# Minibinder mutations against a hemerythrin-like protein

The target was a hemerythrin-like domain-containing protein from Sorangium.

Target sequence: MKATQLLKGQHREAERLFDLALSTTGDVRGATDELTKHLLAHMLAEQVVLFPELLAIEPDLIGGACEEHTVTRFEIRRVVGTAPEDPSFKARLATLRELVTRHAEEEERDLLPRIEAELTEDTNERLGRQMLELFEALVAHSRRHHASSHAPLRTARAA

Starting binder: SEEKEELEEKAEELKKKLFDLFPKMIDLYDENFDFAKLFGKAGSSSDDGDDDPEEKRKYQKKLEEFEEEYQELQKELFEIQLKLNR

All structures and outcomes here were computed, and no affinity was measured.

## Trial 1: F33M/E67Y

Binder Phe33, in helix 1, lay against target Arg29 and Val80, while binder Glu67, in helix 2, formed a salt bridge with target Arg73. The predicted binding outlook for F33M/E67Y was negative, and the starting design remained the incumbent.

Met33 kept both contacts, but Tyr67 only grazed target Arg73 and Phe74. Losing the charge pair was the likelier cost, though neither mutation was tested alone.

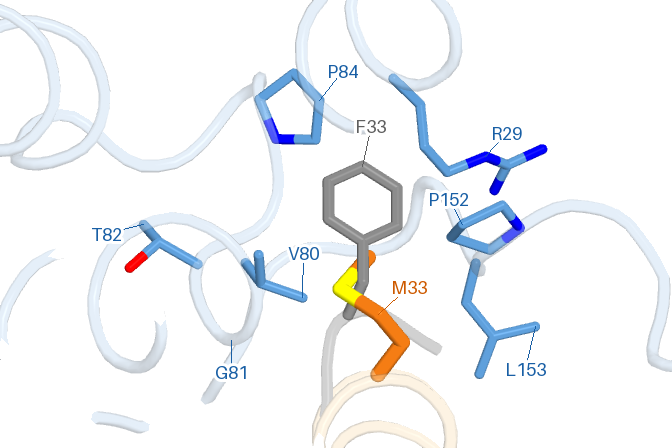
F33M near target Arg29, Val80 and Pro84, with the old side chain gray, the new one orange and target residues blue. Only one of the repeated predictions is pictured each time, with dashes for its possible hydrogen bonds; the text counts only contacts that most of the models share.

## Trial 2: F19L/L82F

Binder Phe19 rested on target Leu134, Ala137 and Leu138, and binder Leu82 on target Leu55. F19L/L82F left the modelled hold on the target about as it was, so the incumbent stayed.

Leu19 touched target Leu44 and Leu134, and Phe82 still met target Leu55. Both sites remained hydrophobic, which may explain the tolerance.

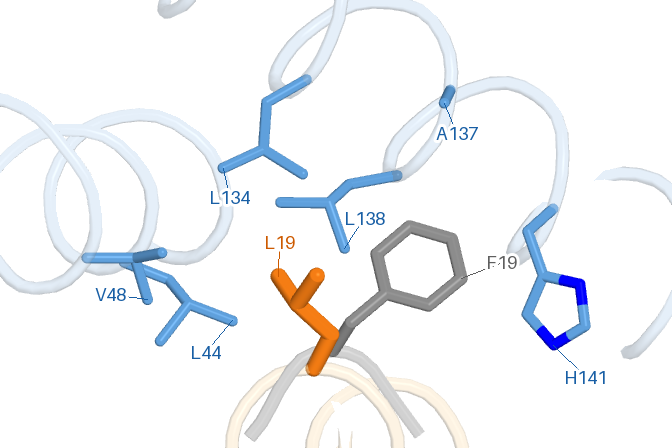
F19L with target Leu44, Leu134, Ala137 and Leu138.

## Trial 3: D30G/E67K

Binder Asp30 hydrogen-bonded to target His146 but sat near the like-charged target Asp33. Binder Glu67 paired with target Arg73. In mutant D30G/E67K, predicted binding was greatly diminished, and both mutations were dropped.

The variant could not be placed reliably on the target. Lysine would face the arginine with another positive charge, and glycine can destabilize a helix, so either could have contributed.

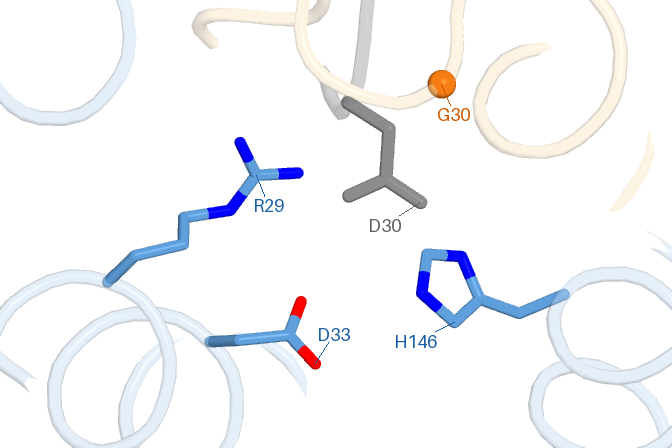
D30G laid onto the incumbent's pose, near target Arg29, Asp33 and His146.

## Trial 4: N32H/L63F

Binder Asn32 touched target Val80 and hydrogen-bonded to the backbone of target Arg77, the residue against which binder Leu63 lay. Relative to the incumbent, computed binding improved with N32H/L63F, and both mutations were carried forward.

His32 now met target Gly81, and Phe63 stayed on target Arg77. An aromatic face can lie favorably along an arginine, which may have helped, but the histidine's share could not be separated.

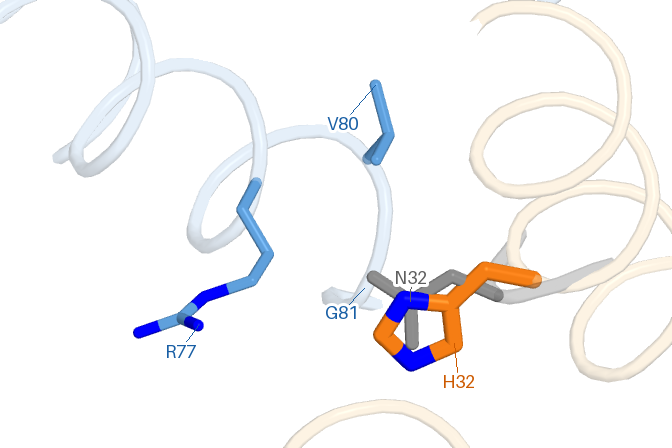
N32H beside target Arg77, Val80 and Gly81.

## Trial 5: F22I/Y29V/K37D

In helix 1, binder Phe22 covered target Leu40, Ala41, Leu44 and Leu138. Binder Tyr29 contacted target Leu40, Ile76, Arg77, Val80 and the Arg73 backbone, while binder Lys37 brushed target Arg29. Here F22I/Y29V/K37D lowered predicted binding and was set aside.

Ile22 kept only target Leu44 and Leu138, Val29 kept only target Val80, and Asp37 remained marginal. Shrinking two neighboring side chains together may have left the surface around target Leu40 poorly covered.

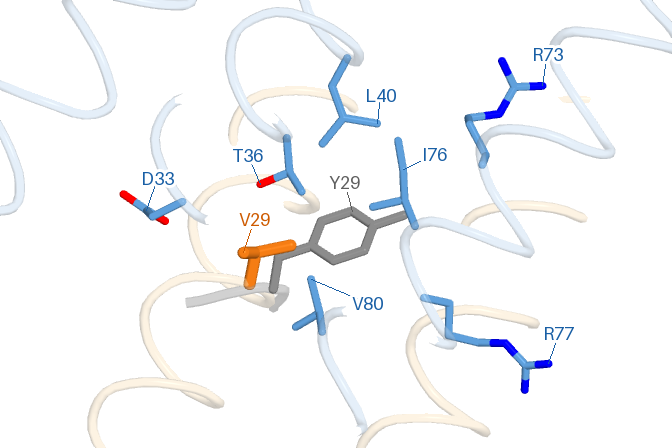
Y29V with target Leu40, Arg73, Ile76, Arg77 and Val80.

## Trial 6: F22A/M25W

Binder Phe22 and Met25 shared target Leu40, with Phe22 also reaching target Ala41, Leu44 and Leu138. The computed binding outlook for F22A/M25W was neutral, and the incumbent was retained.

Ala22 still touched target Leu44 and Leu138, while Trp25 reached target Leu44 and Arg73. The large indole, one helical turn away, plausibly made up for the lost phenyl ring.

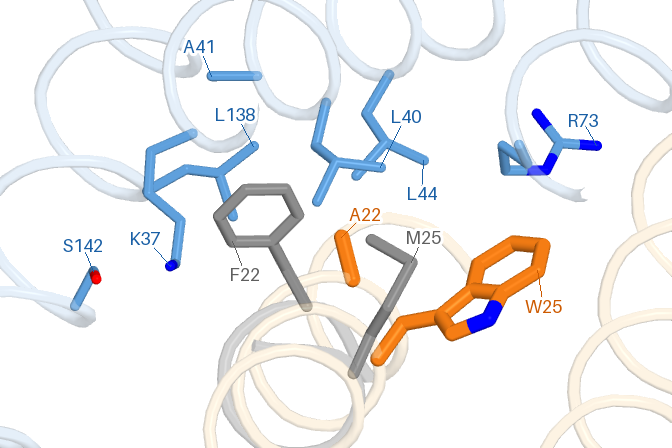
F22A and M25W near target Leu40, Leu44, Arg73 and Leu138.

## Trial 7: F22M/D30S

Binder Phe22 occupied the leucine-rich patch of target Leu40, Leu44 and Leu138. Binder Asp30 contacted target His146, close to the acidic target Asp33. F22M/D30S tightened the predicted hold on the target, and this variant became the incumbent.

Met22 kept all three leucines, and Ser30 hydrogen-bonded to target Arg29 through both side chain and backbone. Relief of charge repulsion and the fit of a flexible methionine were both possible reasons.

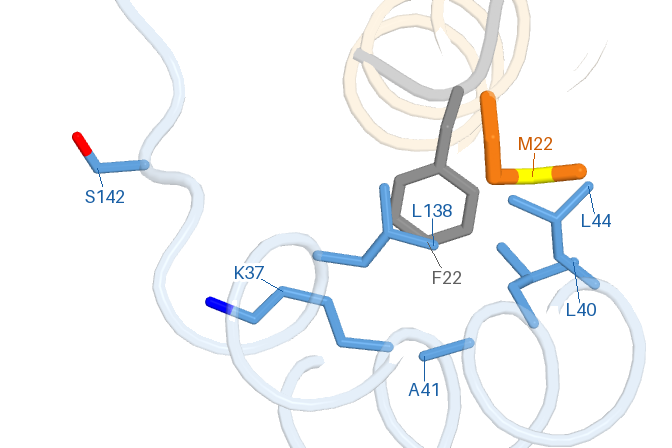
F22M among target Leu40, Ala41, Leu44 and Leu138.

## Trial 8: P23L/Y29E/F33D

Binder Pro23 met target Leu138 and His141, and binder Tyr29 spanned target Thr36, Leu40, Ile76, Arg77 and Val80. Binder Phe33 lay among target Arg29, Thr32, Val80, Pro84 and Phe89. In mutant P23L/Y29E/F33D, modelled binding was roughly preserved, and the incumbent stood.

Leu23 kept the same partners, Glu29 retained only target Val80, and Asp33 took over a salt bridge to target Arg29 from binder Asp34. The contacts did not explain why so much lost packing cost so little.

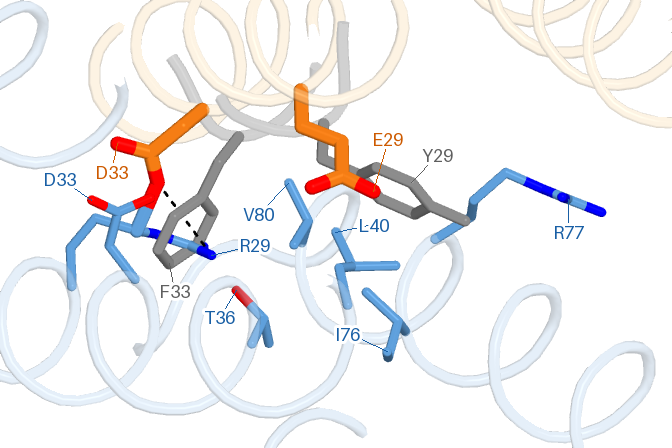
Y29E and F33D near target Arg29, Leu40, Arg77 and Val80.

## Trial 9: F63L/E67V

In helix 2, binder Phe63 lay along target Arg77, and binder Glu67 paired with target Arg73. Expected binding deteriorated sharply with F63L/E67V, which was discarded.

No dependable pose emerged. The starting design had accommodated Leu63, so suspicion fell mainly on Val67, which cannot form a salt bridge and is a poor helix former.

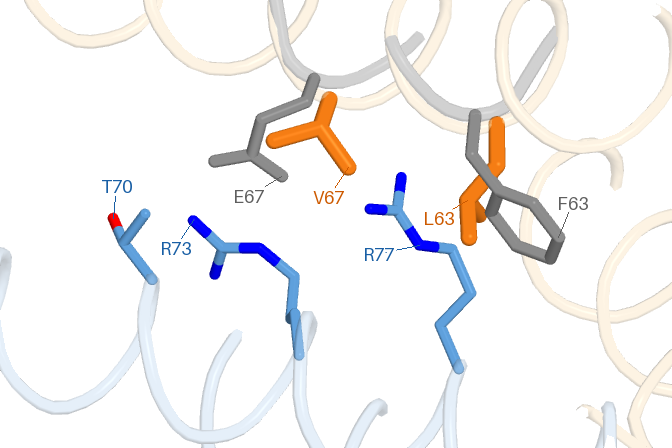
E67V and F63L laid onto the incumbent's pose, with target Thr70, Arg73 and Arg77.

## Trial 10: I26T/Q81G

Binder Ile26 touched target Lys37 and Leu40, while binder Gln81, near the end of helix 2, touched target Pro52. Here I26T/Q81G lowered computed binding, and the incumbent was kept.

Thr26 only skimmed target Leu40 and Ser142, and Gly81 made no stable contact. Both mutations removed side-chain packing, and either could have accounted for the decline.

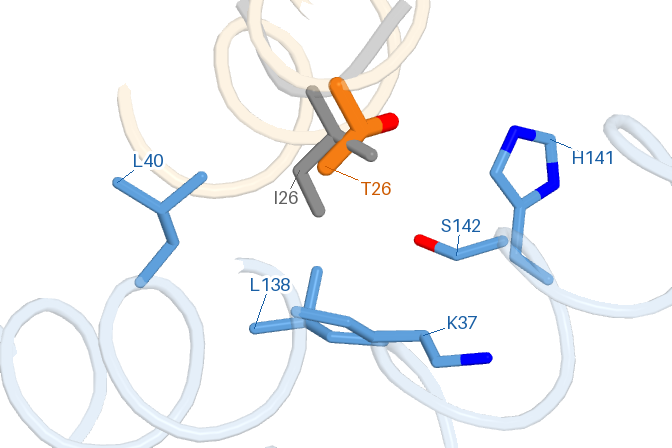
I26T near target Lys37, Leu40 and Ser142.

## Trial 11: E67A/Q74K

Binder Glu67 bridged to target Arg73, and binder Gln74 hydrogen-bonded to both the side chain and backbone of target Gln47. The predicted binding outlook for E67A/Q74K was strongly negative, so neither mutation was retained.

The modelled placement was too uncertain to assign contacts. Alanine cannot pair with arginine, and lysine lacks the amide's ability to both donate and accept hydrogen bonds, so two polar anchors may have gone at once.

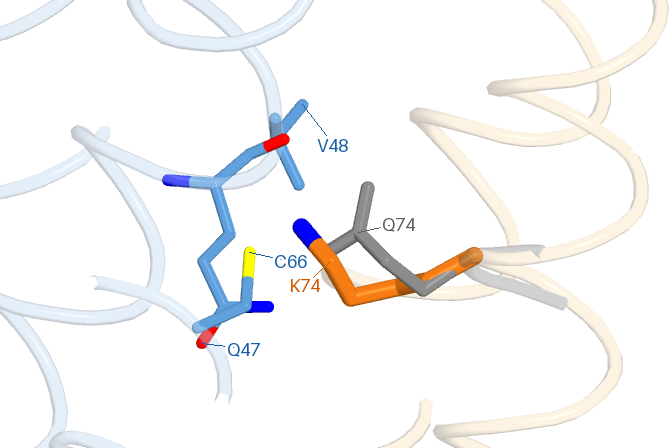
Q74K laid onto the incumbent's pose, beside target Gln47, Val48 and Cys66.

## Trial 12: Y70W/Q71S/F78Y

Binder Tyr70 contacted target Leu44, Gln47 and Arg73, and binder Gln71 hydrogen-bonded to target Thr70. Binder Phe78 sat among target Phe51, Pro52, Leu55, Ile62 and Cys66. Y70W/Q71S/F78Y left the predicted hold essentially as it was and did not displace the incumbent.

Trp70 covered target Leu44, Gln47 and Val48, while Ser71 lost contact. Tyr78 kept target Pro52, Leu55 and Cys66 and hydrogen-bonded to the target Gln47 backbone. Retaining rings at binder positions 70 and 78 probably conserved enough packing.

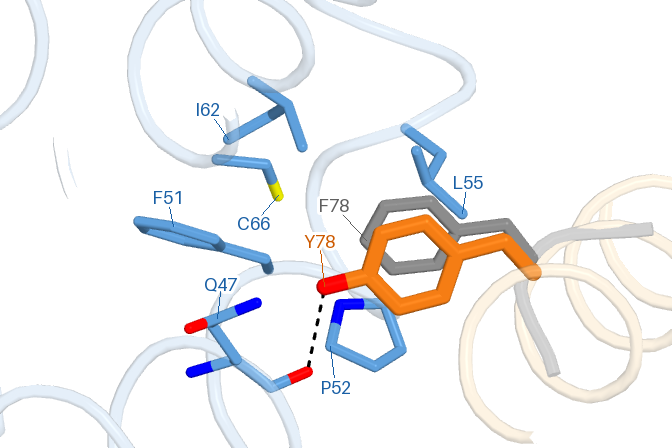
F78Y with target Gln47, Phe51, Pro52, Leu55, Ile62 and Cys66.

## Trial 13: E67H/L82A

Binder Glu67 held its salt bridge to target Arg73, and binder Leu82 rested on target Leu55. In mutant E67H/L82A, computed binding was severely diminished, leaving the incumbent in place.

No trustworthy pose was obtained. Histidine offers arginine no negative charge, and all five replacements of binder Glu67 had accompanied a predicted decline. That implicated the salt bridge, although the smaller Ala82 may have added to the loss.

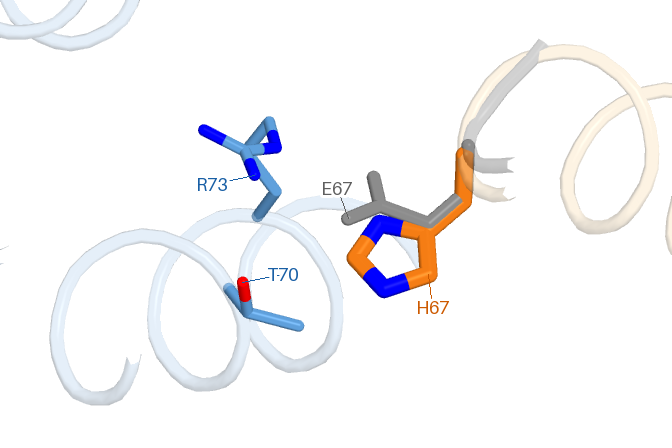
E67H laid onto the incumbent's pose, near target Thr70 and Arg73.

## Trial 14: Q71F/Q81F

Binder Gln71 hydrogen-bonded to target Thr70, and binder Gln81 lay against target Pro52. Predicted binding persisted almost unchanged with Q71F/Q81F, and the incumbent remained.

Phe71 found no lasting partner, while Phe81 touched target Pro52 and Glu53. As in trial 12, the hydrogen bond from binder Gln71 appeared dispensable.

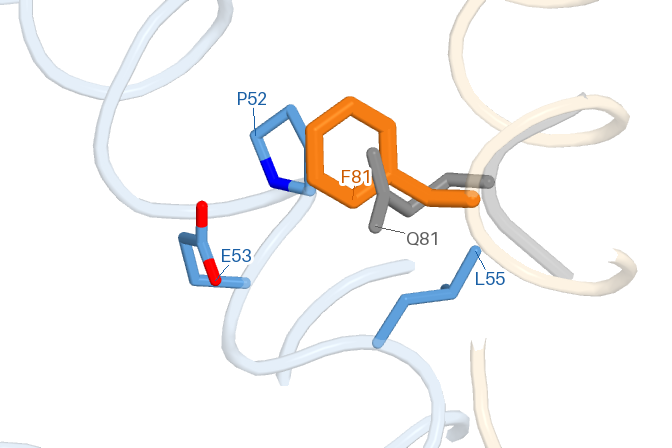
Q81F beside target Pro52, Glu53 and Leu55.

## Trial 15: Y29L/Y59F/N85D

Binder Tyr29 contacted target Thr36, Leu40, Ile76, Arg77, Val80 and the Arg73 backbone. Binder Tyr59 had no consistent target partner, and binder Asn85 touched target Ala56. Here Y29L/Y59F/N85D raised predicted binding, and all three mutations entered the incumbent.

Leu29 kept only target Arg77 and Val80, Phe59 stayed out of contact, and Asp85 remained on target Ala56, which did not explain the gain. Elsewhere, binder Phe63 added target Arg73 and Phe74, and binder Phe19 added target Leu44, suggesting that the helices had settled a little differently.

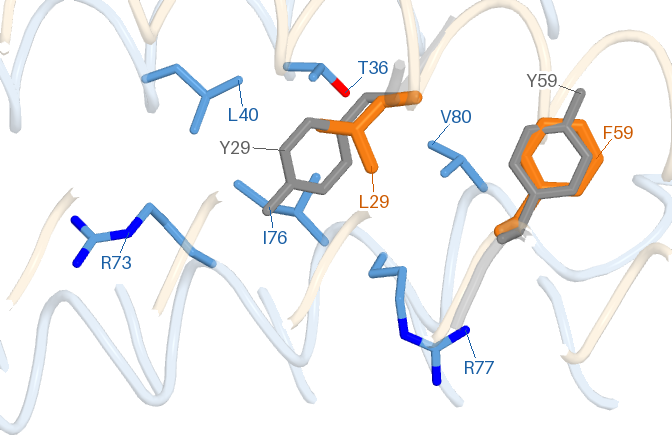
Y29L and Y59F, with target Leu40, Arg73, Arg77 and Val80.

## Trial 16: L18Q/I26S

Binder Leu18 rested on target Val48, and binder Ile26 on target Lys37 and His141. The modelled binding outlook for L18Q/I26S was strongly negative, and the mutations were dropped.

The binder shifted on the target. Gln18 now hydrogen-bonded to target Lys37, while Ser26 met target Gln47 and Arg73. Making two hydrophobic residues polar probably removed packing that had kept helix 1 in register.

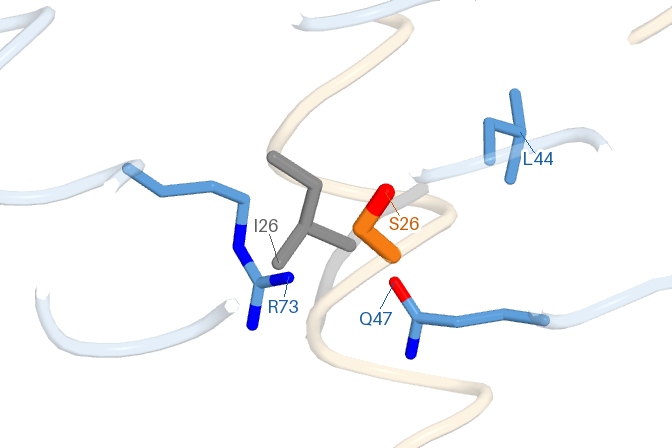
I26S with the incumbent laid onto the new pose, near target Leu44, Gln47 and Arg73.

## The best design and what the target favored

The best design came from trial 15 and carried F22M/Y29L/D30S/N32H/Y59F/L63F/N85D. Its interface was modelled with confidence, and its predicted binding was far better than that of the starting design.

Final binder: SEEKEELEEKAEELKKKLFDLMPKMIDLLSEHFDFAKLFGKAGSSSDDGDDDPEEKRKFQKKFEEFEEEYQELQKELFEIQLKLDR

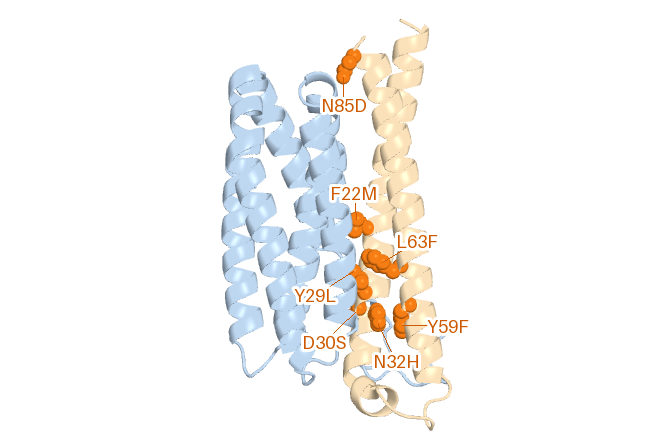
The final complex, with the target pale blue, the binder pale orange and side chains that differ from the start as orange spheres.

Because mutations always came in groups, preferences at single positions were inferences. The predictions most consistently favored keeping binder Glu67 opposite target Arg73. Further along helix 2, they favored aromatic rings at binder positions 70 and 78, against target Leu44 and the patch around target Pro52 and Leu55. They also supported a large hydrophobic residue at 82 and, less certainly, Gln74 for hydrogen bonding to target Gln47. Binder Phe63, along target Arg77, came with a predicted gain.

On helix 1, the predictions favored hydrophobic side chains at binder positions 18, 19, 22 and 26, covering target Leu40, Leu44, Val48, Leu134 and Leu138. Binder Met22, Leu29 and His32 each came with a predicted gain, as did a neutral Ser30 facing target Arg29 in place of an acid near target Asp33. Binder positions 23, 33 and 71 appeared more permissive.

The predictions argued against removing the negative charge at binder position 67, making 18 or 26 polar, and shrinking 22 and 29 together. Glycine at 30 or 81 appeared only in variants predicted to bind more weakly.